Side-chain changes in a nanobody against holo-[acyl-carrier-protein] synthase

The target was holo-[acyl-carrier-protein] synthase from Eggerthellaceae.

Target sequence: MIIGIGTDILEHEQLAALDGKWDDAFFRRTFTPAEHAEALASTNPLHYFAGRFCVKESVIKAFNGWAETAQMKDIETLSDPTGEPRVYMRGALEGVLPDDTHVHVSISHDKHFSVAFVVGERP

Starting nanobody, numbered sequentially along its chain: QVQLQESGGGLVQAGGSLRLSCAVSGSISKILIMDWYRQAPGKQRELVASLGSFGSTEYADSVKGRFTITRDNAKNTVYLQMNSLKPEDTAVYYCHAYVFDGDLGGALLAYWGQGTQVTVSS

Predicted starting complex, target first:
Amino acid sequence: MIIGIGTDILEHEQLAALDGKWDDAFFRRTFTPAEHAEALASTNPLHYFAGRFCVKESVIKAFNGWAETAQMKDIETLSDPTGEPRVYMRGALEGVLPDDTHVHVSISHDKHFSVAFVVGERP
Amino acid sequence: QVQLQESGGGLVQAGGSLRLSCAVSGSISKILIMDWYRQAPGKQRELVASLGSFGSTEYADSVKGRFTITRDNAKNTVYLQMNSLKPEDTAVYYCHAYVFDGDLGGALLAYWGQGTQVTVSS
Repeated sequence: MIIGIGTDILEHEQLAALDGKWDDAFFRRTFTPAEHAEALASTNPLHYFAGRFCVKESVIKAFNGWAETAQMKDIETLSDPTGEPRVYMRGALEGVLPDDTHVHVSISHDKHFSVAFVVGERP
Repeated sequence: QVQLQESGGGLVQAGGSLRLSCAVSGSISKILIMDWYRQAPGKQRELVASLGSFGSTEYADSVKGRFTITRDNAKNTVYLQMNSLKPEDTAVYYCHAYVFDGDLGGALLAYWGQGTQVTVSS
């Protein structure tokens, strides 16, 4: 049973003024230390951050009634060993969704845009 | 151009209250984060309160329980309700925001207001 769906798209140029300014408060408040570390290890940190930002926005759209007071860093997306993105609910979002909820994420990008899709489902 | 304008500052006795306002005007695609900073004479500017796009709030330890940040999305205005004011709260208070600017290709930019003086007498 699908209980939520969300999507978000971001043009990389929208973040260009902050490119390379990884200690800026925007990045520090929006992304967890683990997301930061993965972004800085990637070939294009700005694109990495854009994709994870899209995931955060997509999660909020998908679970609007459950995510009412979340910080953006409470939605953490990390790569598993195969390179697939996995979403974790942290901080104020821990335990907010029903225990049997599965959250699926897909991220895509080209030169100019990142897009994310989030689906929440229960058996 | 995006502009931030603070108001509501003034002189108040210790224990009193003030409500600061920050109106955001101009071509706005989306306001992502809104903050209040303050700077006392001879001190560094410090973050006082922050309001994220999802309604989450953060406060400096020195103001927790006394200050409340809120937002009126219809008016693109953020407020700082300051209660139980102390002489140590005397400062210039600055509004700050991260905004996706509507005129500049939707670029995410930081903007500052000009500041409003708050003076708390003992």

All structures and shifts in binding were predicted by computation, and none was confirmed by measurement.

The first step was T57G+G106A+L108N. In the binder's CDR2, Thr57 grazed target Gln71. In CDR3, Gly106 and Leu108 made backbone hydrogen bonds to target Gln14, and Leu108 lay against Leu15, Leu18 and Phe26. So changed, the binder was predicted to bind about as before. Those contacts disappeared, but binder Phe100 reached target Leu15 and binder Asp101 bonded to Gln14, perhaps compensating. The starting design remained the parent sequence, the basis for further changes.

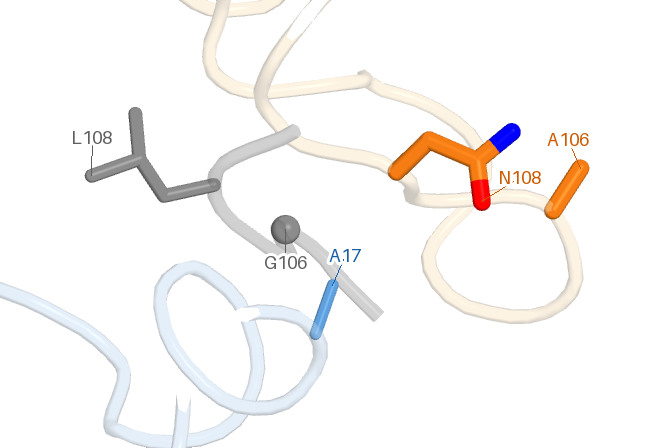
L108N and G106A near target Ala17, with the old binder laid onto the new pose, old side chains gray, new ones orange and target residues blue. Each close-up shows one of several predicted models, with close polar atoms joined by dashes; only those that persist from model to model count as bonds in the text.

F54Y changed a CDR2 ring that rested against target Glu57, Ile60, Ala70 and Met72. If this change was made alone, the binder was expected to bind about equally well, so it was not kept. Tyr54 gained a hydrogen bond to Glu57 but lost the Ala70 and Met72 contacts, apparently an even trade.

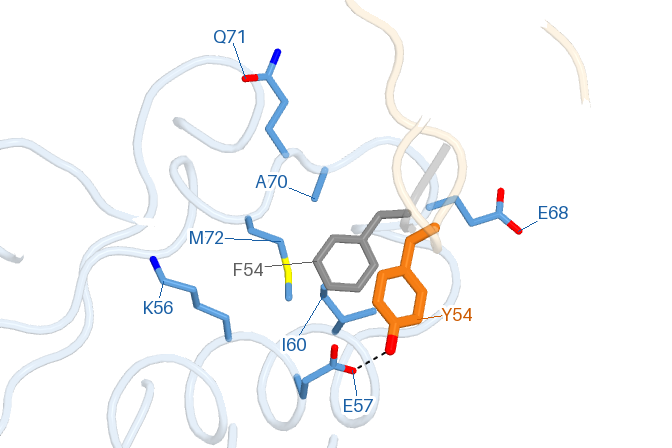
F54Y among target Glu57, Ile60, Ala70 and Met72.

F54Y+S56G+A107K combined that change with others at Ser56, which leaned on target Gln71, and CDR3 Ala107, which brushed Gln14. With these applied, predicted binding was enhanced, and the variant became the parent sequence. Tyr54 bonded to Glu57 while retaining all the phenylalanine's contacts, Tyr54 and Gly56 each paired backbone to backbone with target Ala70, and Lys107 formed a salt bridge with target Glu13. Glycine may have let CDR2 settle closer, though the credit could not be divided.

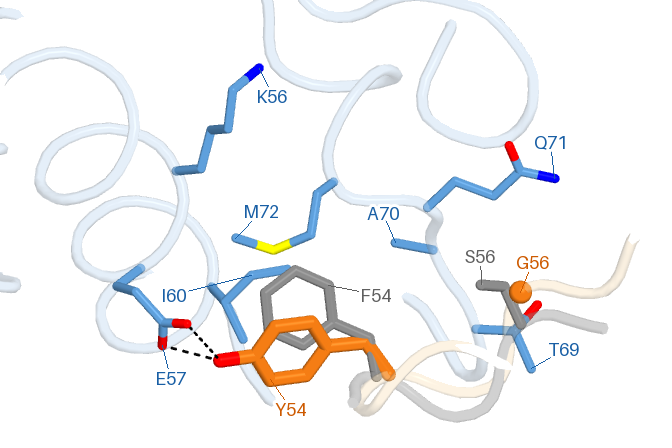
F54Y and S56G beside target Glu57, Ile60, Ala70 and Met72.

I33V shortened a CDR1 side chain that lay against target Arg29. The variant showed poorer predicted binding and was dropped. Valine scarcely reached Arg29, and binder Tyr54 lost its backbone bond to Ala70, suggesting that the extra carbon helped seat the binder.

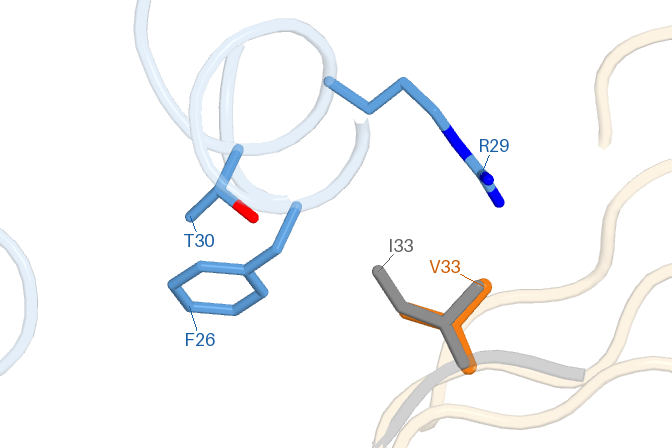
I33V near target Phe26, Arg29 and Thr30.

Y98R replaced a CDR3 tyrosine that covered target Asp24, Ala25 and Phe26 and hydrogen-bonded to Asp24 and the Phe26 backbone. The model estimated that this greatly diminished binding, and the parent sequence stood. Arg98 made only a salt bridge to Asp24, probably a poor substitute for a ring offering both a broad face and a hydroxyl.

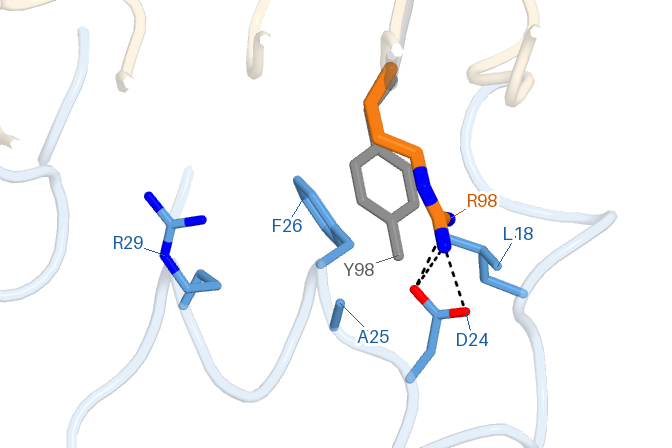
Y98R beside target Asp24, Ala25 and Phe26.

S50L+Y98F+L108H altered the same tyrosine, the CDR2 serine bonded to target Arg29, and the leucine against target Leu15, Leu18 and Phe26. Carrying these changes, the binder was predicted to bind less readily, and they were discarded. Leu50 and Phe98 made contact without hydrogen bonds, His108 only skimmed target Ala17, and binder Lys107 lost its bridge to Glu13. Any of these losses might have contributed.

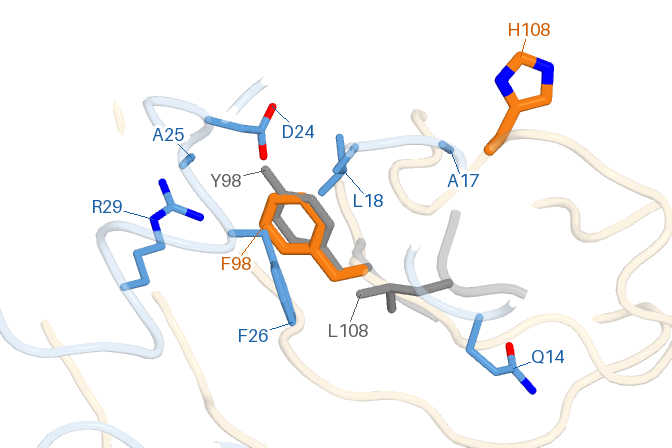
Y98F and L108H near target Ala17, Asp24, Ala25 and Phe26.

Y54T+G106Y changed the binder's ring at target Glu57, Ile60, Ala70 and Met72, and the glycine bonded to Gln14. If both were made, binding was expected to be far worse, so neither was retained. Tyr106 preserved the Gln14 bond and added packing, whereas Thr54 held only Ile60 and the Ala70 backbone. The missing ring was the likelier cause.

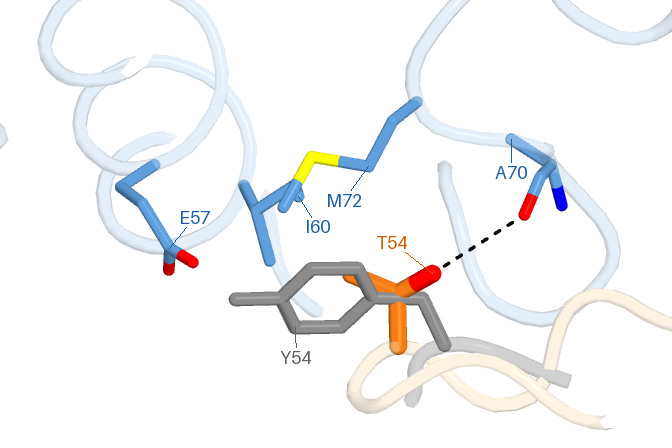
Y54T among target Glu57, Ile60, Ala70 and Met72.

G56N+E58Y+L108Y affected the binder's backbone pairing with target Ala70, its Glu58 salt bridge to Lys73, and its leucine on the Leu15, Leu18 and Phe26 patch. With these applied, predicted binding was sharply reduced, and the variant was set aside. The model could not place it reliably, so new contacts were unknown. Three larger side chains may have crowded the interface.

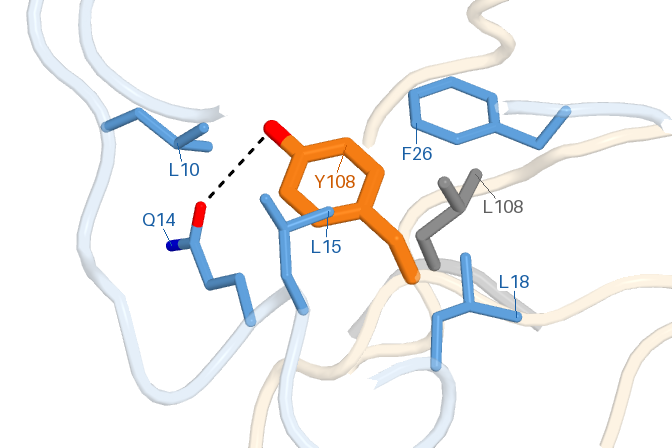
L108Y near target Gln14, Leu15, Leu18 and Phe26.

L32V+G55S+K107R changed CDR1 Leu32, which touched target Phe26 and Phe53; Gly55, which grazed Thr69 and Ala70; and Lys107, which paired with Glu13. The variant showed poorer computed binding and was not kept. Ser55 bonded to the target's Glu68 backbone, but Val32 lost Phe26, Arg107 left Glu13 for Gln14, and binder Tyr54 lost its backbone bond to Ala70. The losses seemingly outweighed the gain.

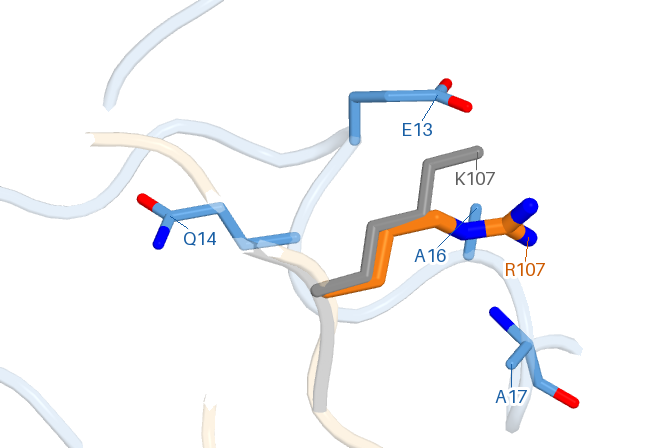
K107R beside target Glu13 and Gln14.

M34A trimmed a CDR1 residue with no lasting target contact. The model estimated that it boosted binding, and it joined the parent sequence. Ala34 made no contact either, but binder Leu32 now reached target Met72. The effect was presumably indirect, perhaps a repositioning of the loop.

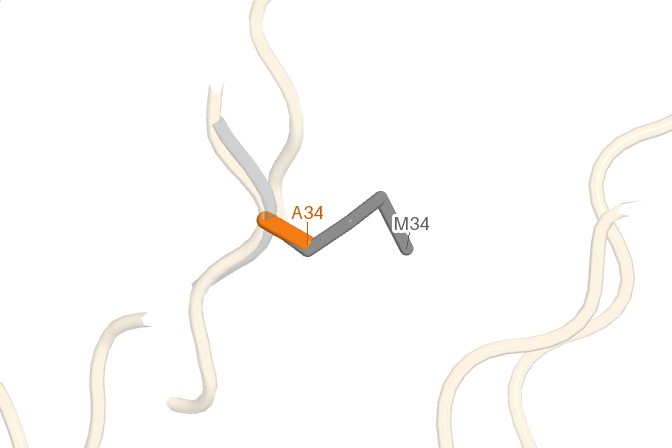
M34A, with no target residue close enough to be drawn.

Y54D+G55S replaced the binder's tyrosine, by now touching target Lys56 as well as Glu57, Ile60, Ala70 and Met72, and the glycine near Thr69 and Ala70. With this pair, the binder was predicted to bind far less readily, and the parent sequence stood. No dependable arrangement of the complex emerged. Aspartate would have removed the ring and brought negative charge near Glu57, a plausible cause, although it was not tested alone.

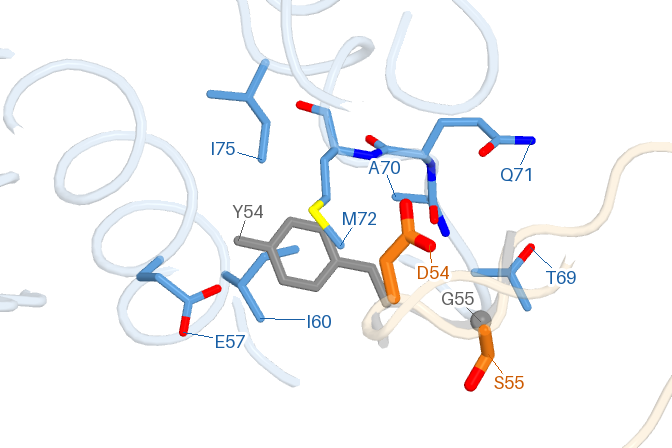
Y54D and G55S, laid onto the earlier design's pose, near target Glu57, Ile60, Ala70 and Met72.

K30R+G102E changed a CDR1 lysine paired with target Glu57 and a CDR3 glycine that had no regular contact. If both were made, the binder was expected to bind better, and they entered the parent sequence. Arg30 kept the salt bridge, Glu102 stayed clear of the target, and binder Phe100 lost target Leu10. Arginine can grip a carboxylate through two nitrogens, but the contacts did not explain the gain.

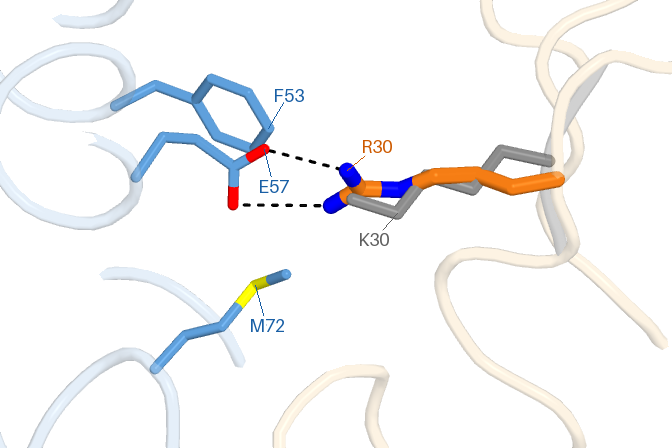
K30R near target Phe53, Glu57 and Met72.

D35R+F100L+L108G changed CDR1 Asp35, salt-bridged to target Arg29; Phe100, lightly touching Gln14 and Phe53; and Leu108, on its nonpolar patch. With these applied, predicted binding was greatly reduced, and all were discarded. The binder's position was too uncertain to assign contacts. Repulsion between binder Arg35 and target Arg29 was a reasonable suspect, alongside lost nonpolar bulk.

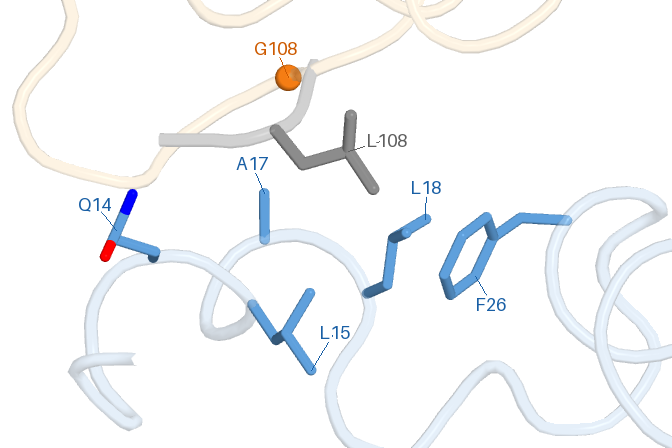
L108G, laid onto the earlier design's pose, near target Leu15, Leu18 and Phe26.

I28D+G52F+S53I changed Ile28 in CDR1 and Gly52 in CDR2, neither in steady contact, and Ser53, which brushed target Met72. The variant showed poorer predicted binding and was dropped. Phe52 met target Gln71 and Ile53 met Met72, but hydrogen bonds from binder Tyr37 to Arg29, Tyr54 to Lys56 and Thr57 to Gln71 disappeared. The added bulk may have displaced neighbouring residues.

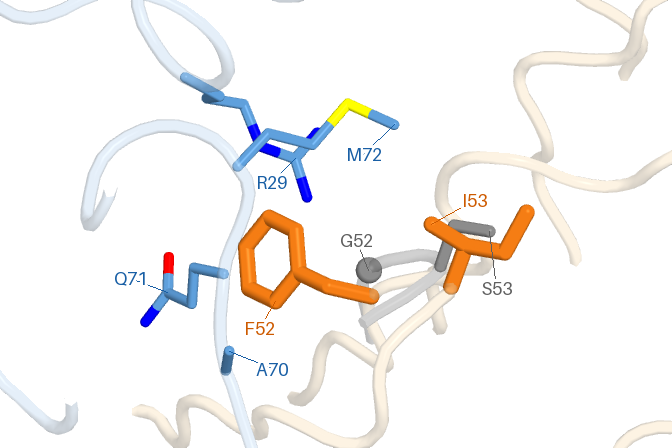
G52F and S53I near target Gln71 and Met72.

L104A+A110E altered two CDR3 residues that made no consistent target contact. The model estimated that binding hardly changed, and the parent sequence was retained. Ala104 stayed clear, while Glu110 came near the like-charged target Asp24 at no evident cost, perhaps because it lay at the rim of the interface.

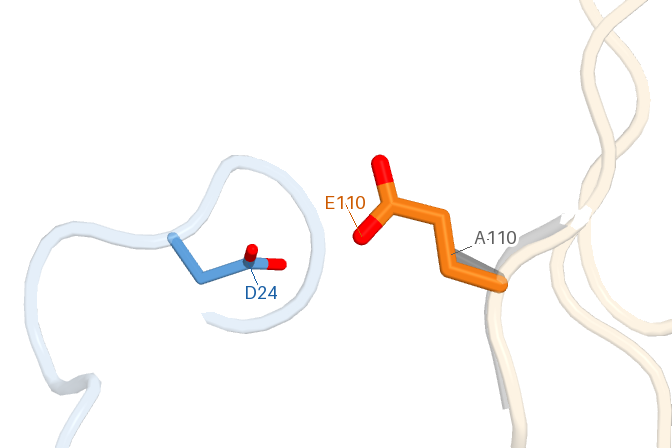
A110E near target Asp24.

D35Y by itself replaced the binder's aspartate paired with target Arg29. So changed, the binder was predicted to bind far less readily, and the change was not kept. Tyr35 lay against Arg29 and bonded to it, and binder Glu58 took up a salt bridge there, but framework Tyr37 lost its bond to the arginine. The site appeared to need a compact negative charge at position 35 itself.

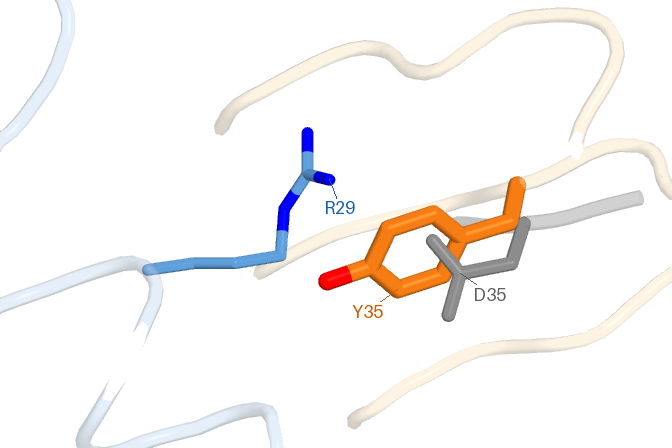
D35Y beside target Arg29.

G56E added a side chain where the binder's backbone paired with target Ala70. If it was made, binding was expected to be far worse, so glycine stayed. Glu56 leaned on target Gln71 without the Ala70 bond, while binder Tyr54 lost Lys56 and binder Leu32 lost Met72. A long side chain probably prevented the close approach of CDR2.

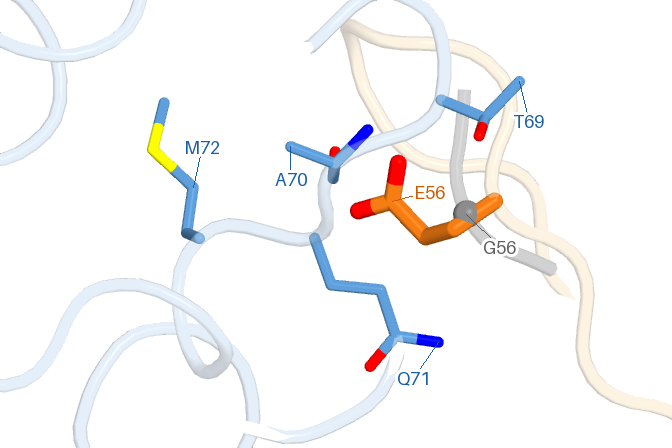
G56E near target Thr69, Ala70, Gln71 and Met72.

The best design overall carried K30R+M34A+F54Y+S56G+G102E+A107K. It was predicted to bind far better than the starting nanobody, through a confidently modelled interface.

Final sequence: QVQLQESGGGLVQAGGSLRLSCAVSGSISRILIADWYRQAPGKQRELVASLGSYGGTEYADSVKGRFTITRDNAKNTVYLQMNSLKPEDTAVYYCHAYVFDEDLGGKLLAYWGQGTQVTVSS

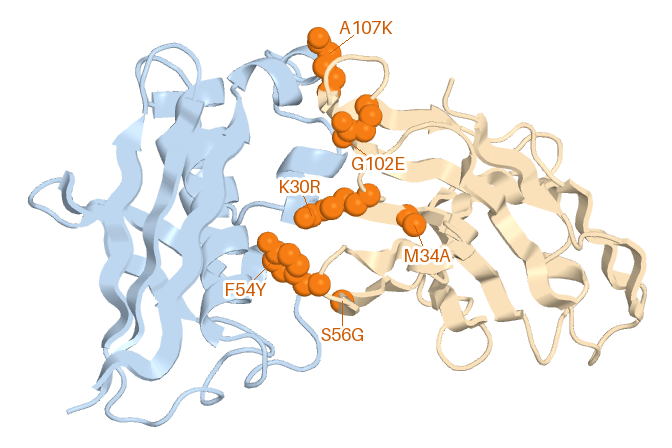
The final complex, with the target pale blue, the binder pale orange and side chains differing from the start as orange spheres.

The predictions favored two aromatic anchors on the binder: Tyr54 against target Glu57, Ile60, Ala70 and Met72, and Tyr98 against Asp24 and Phe26. Tyrosine at 54 surpassed phenylalanine only in the variant that also brought Gly56 and Lys107. Target Arg29 was best served by binder Asp35, with hydroxyls from Tyr37 and Ser50 and the full length of Ile33. Binder Arg30, Lys107 and Glu58 supplied opposite charges for target Glu57, Glu13 and Lys73. Leu32 and Leu108 covered the nonpolar surface around target Phe26, although one variant lost Leu108 without predicted cost. Glycine suited binder position 56, and alanine was preferred to methionine at 34.

The predictions disfavored giving up either anchor ring, replacing Asp35, shortening Ile33 or placing a long side chain at 56, and less certainly, adding bulk at 52 and 53. A new contact tended not to help when it displaced established ones.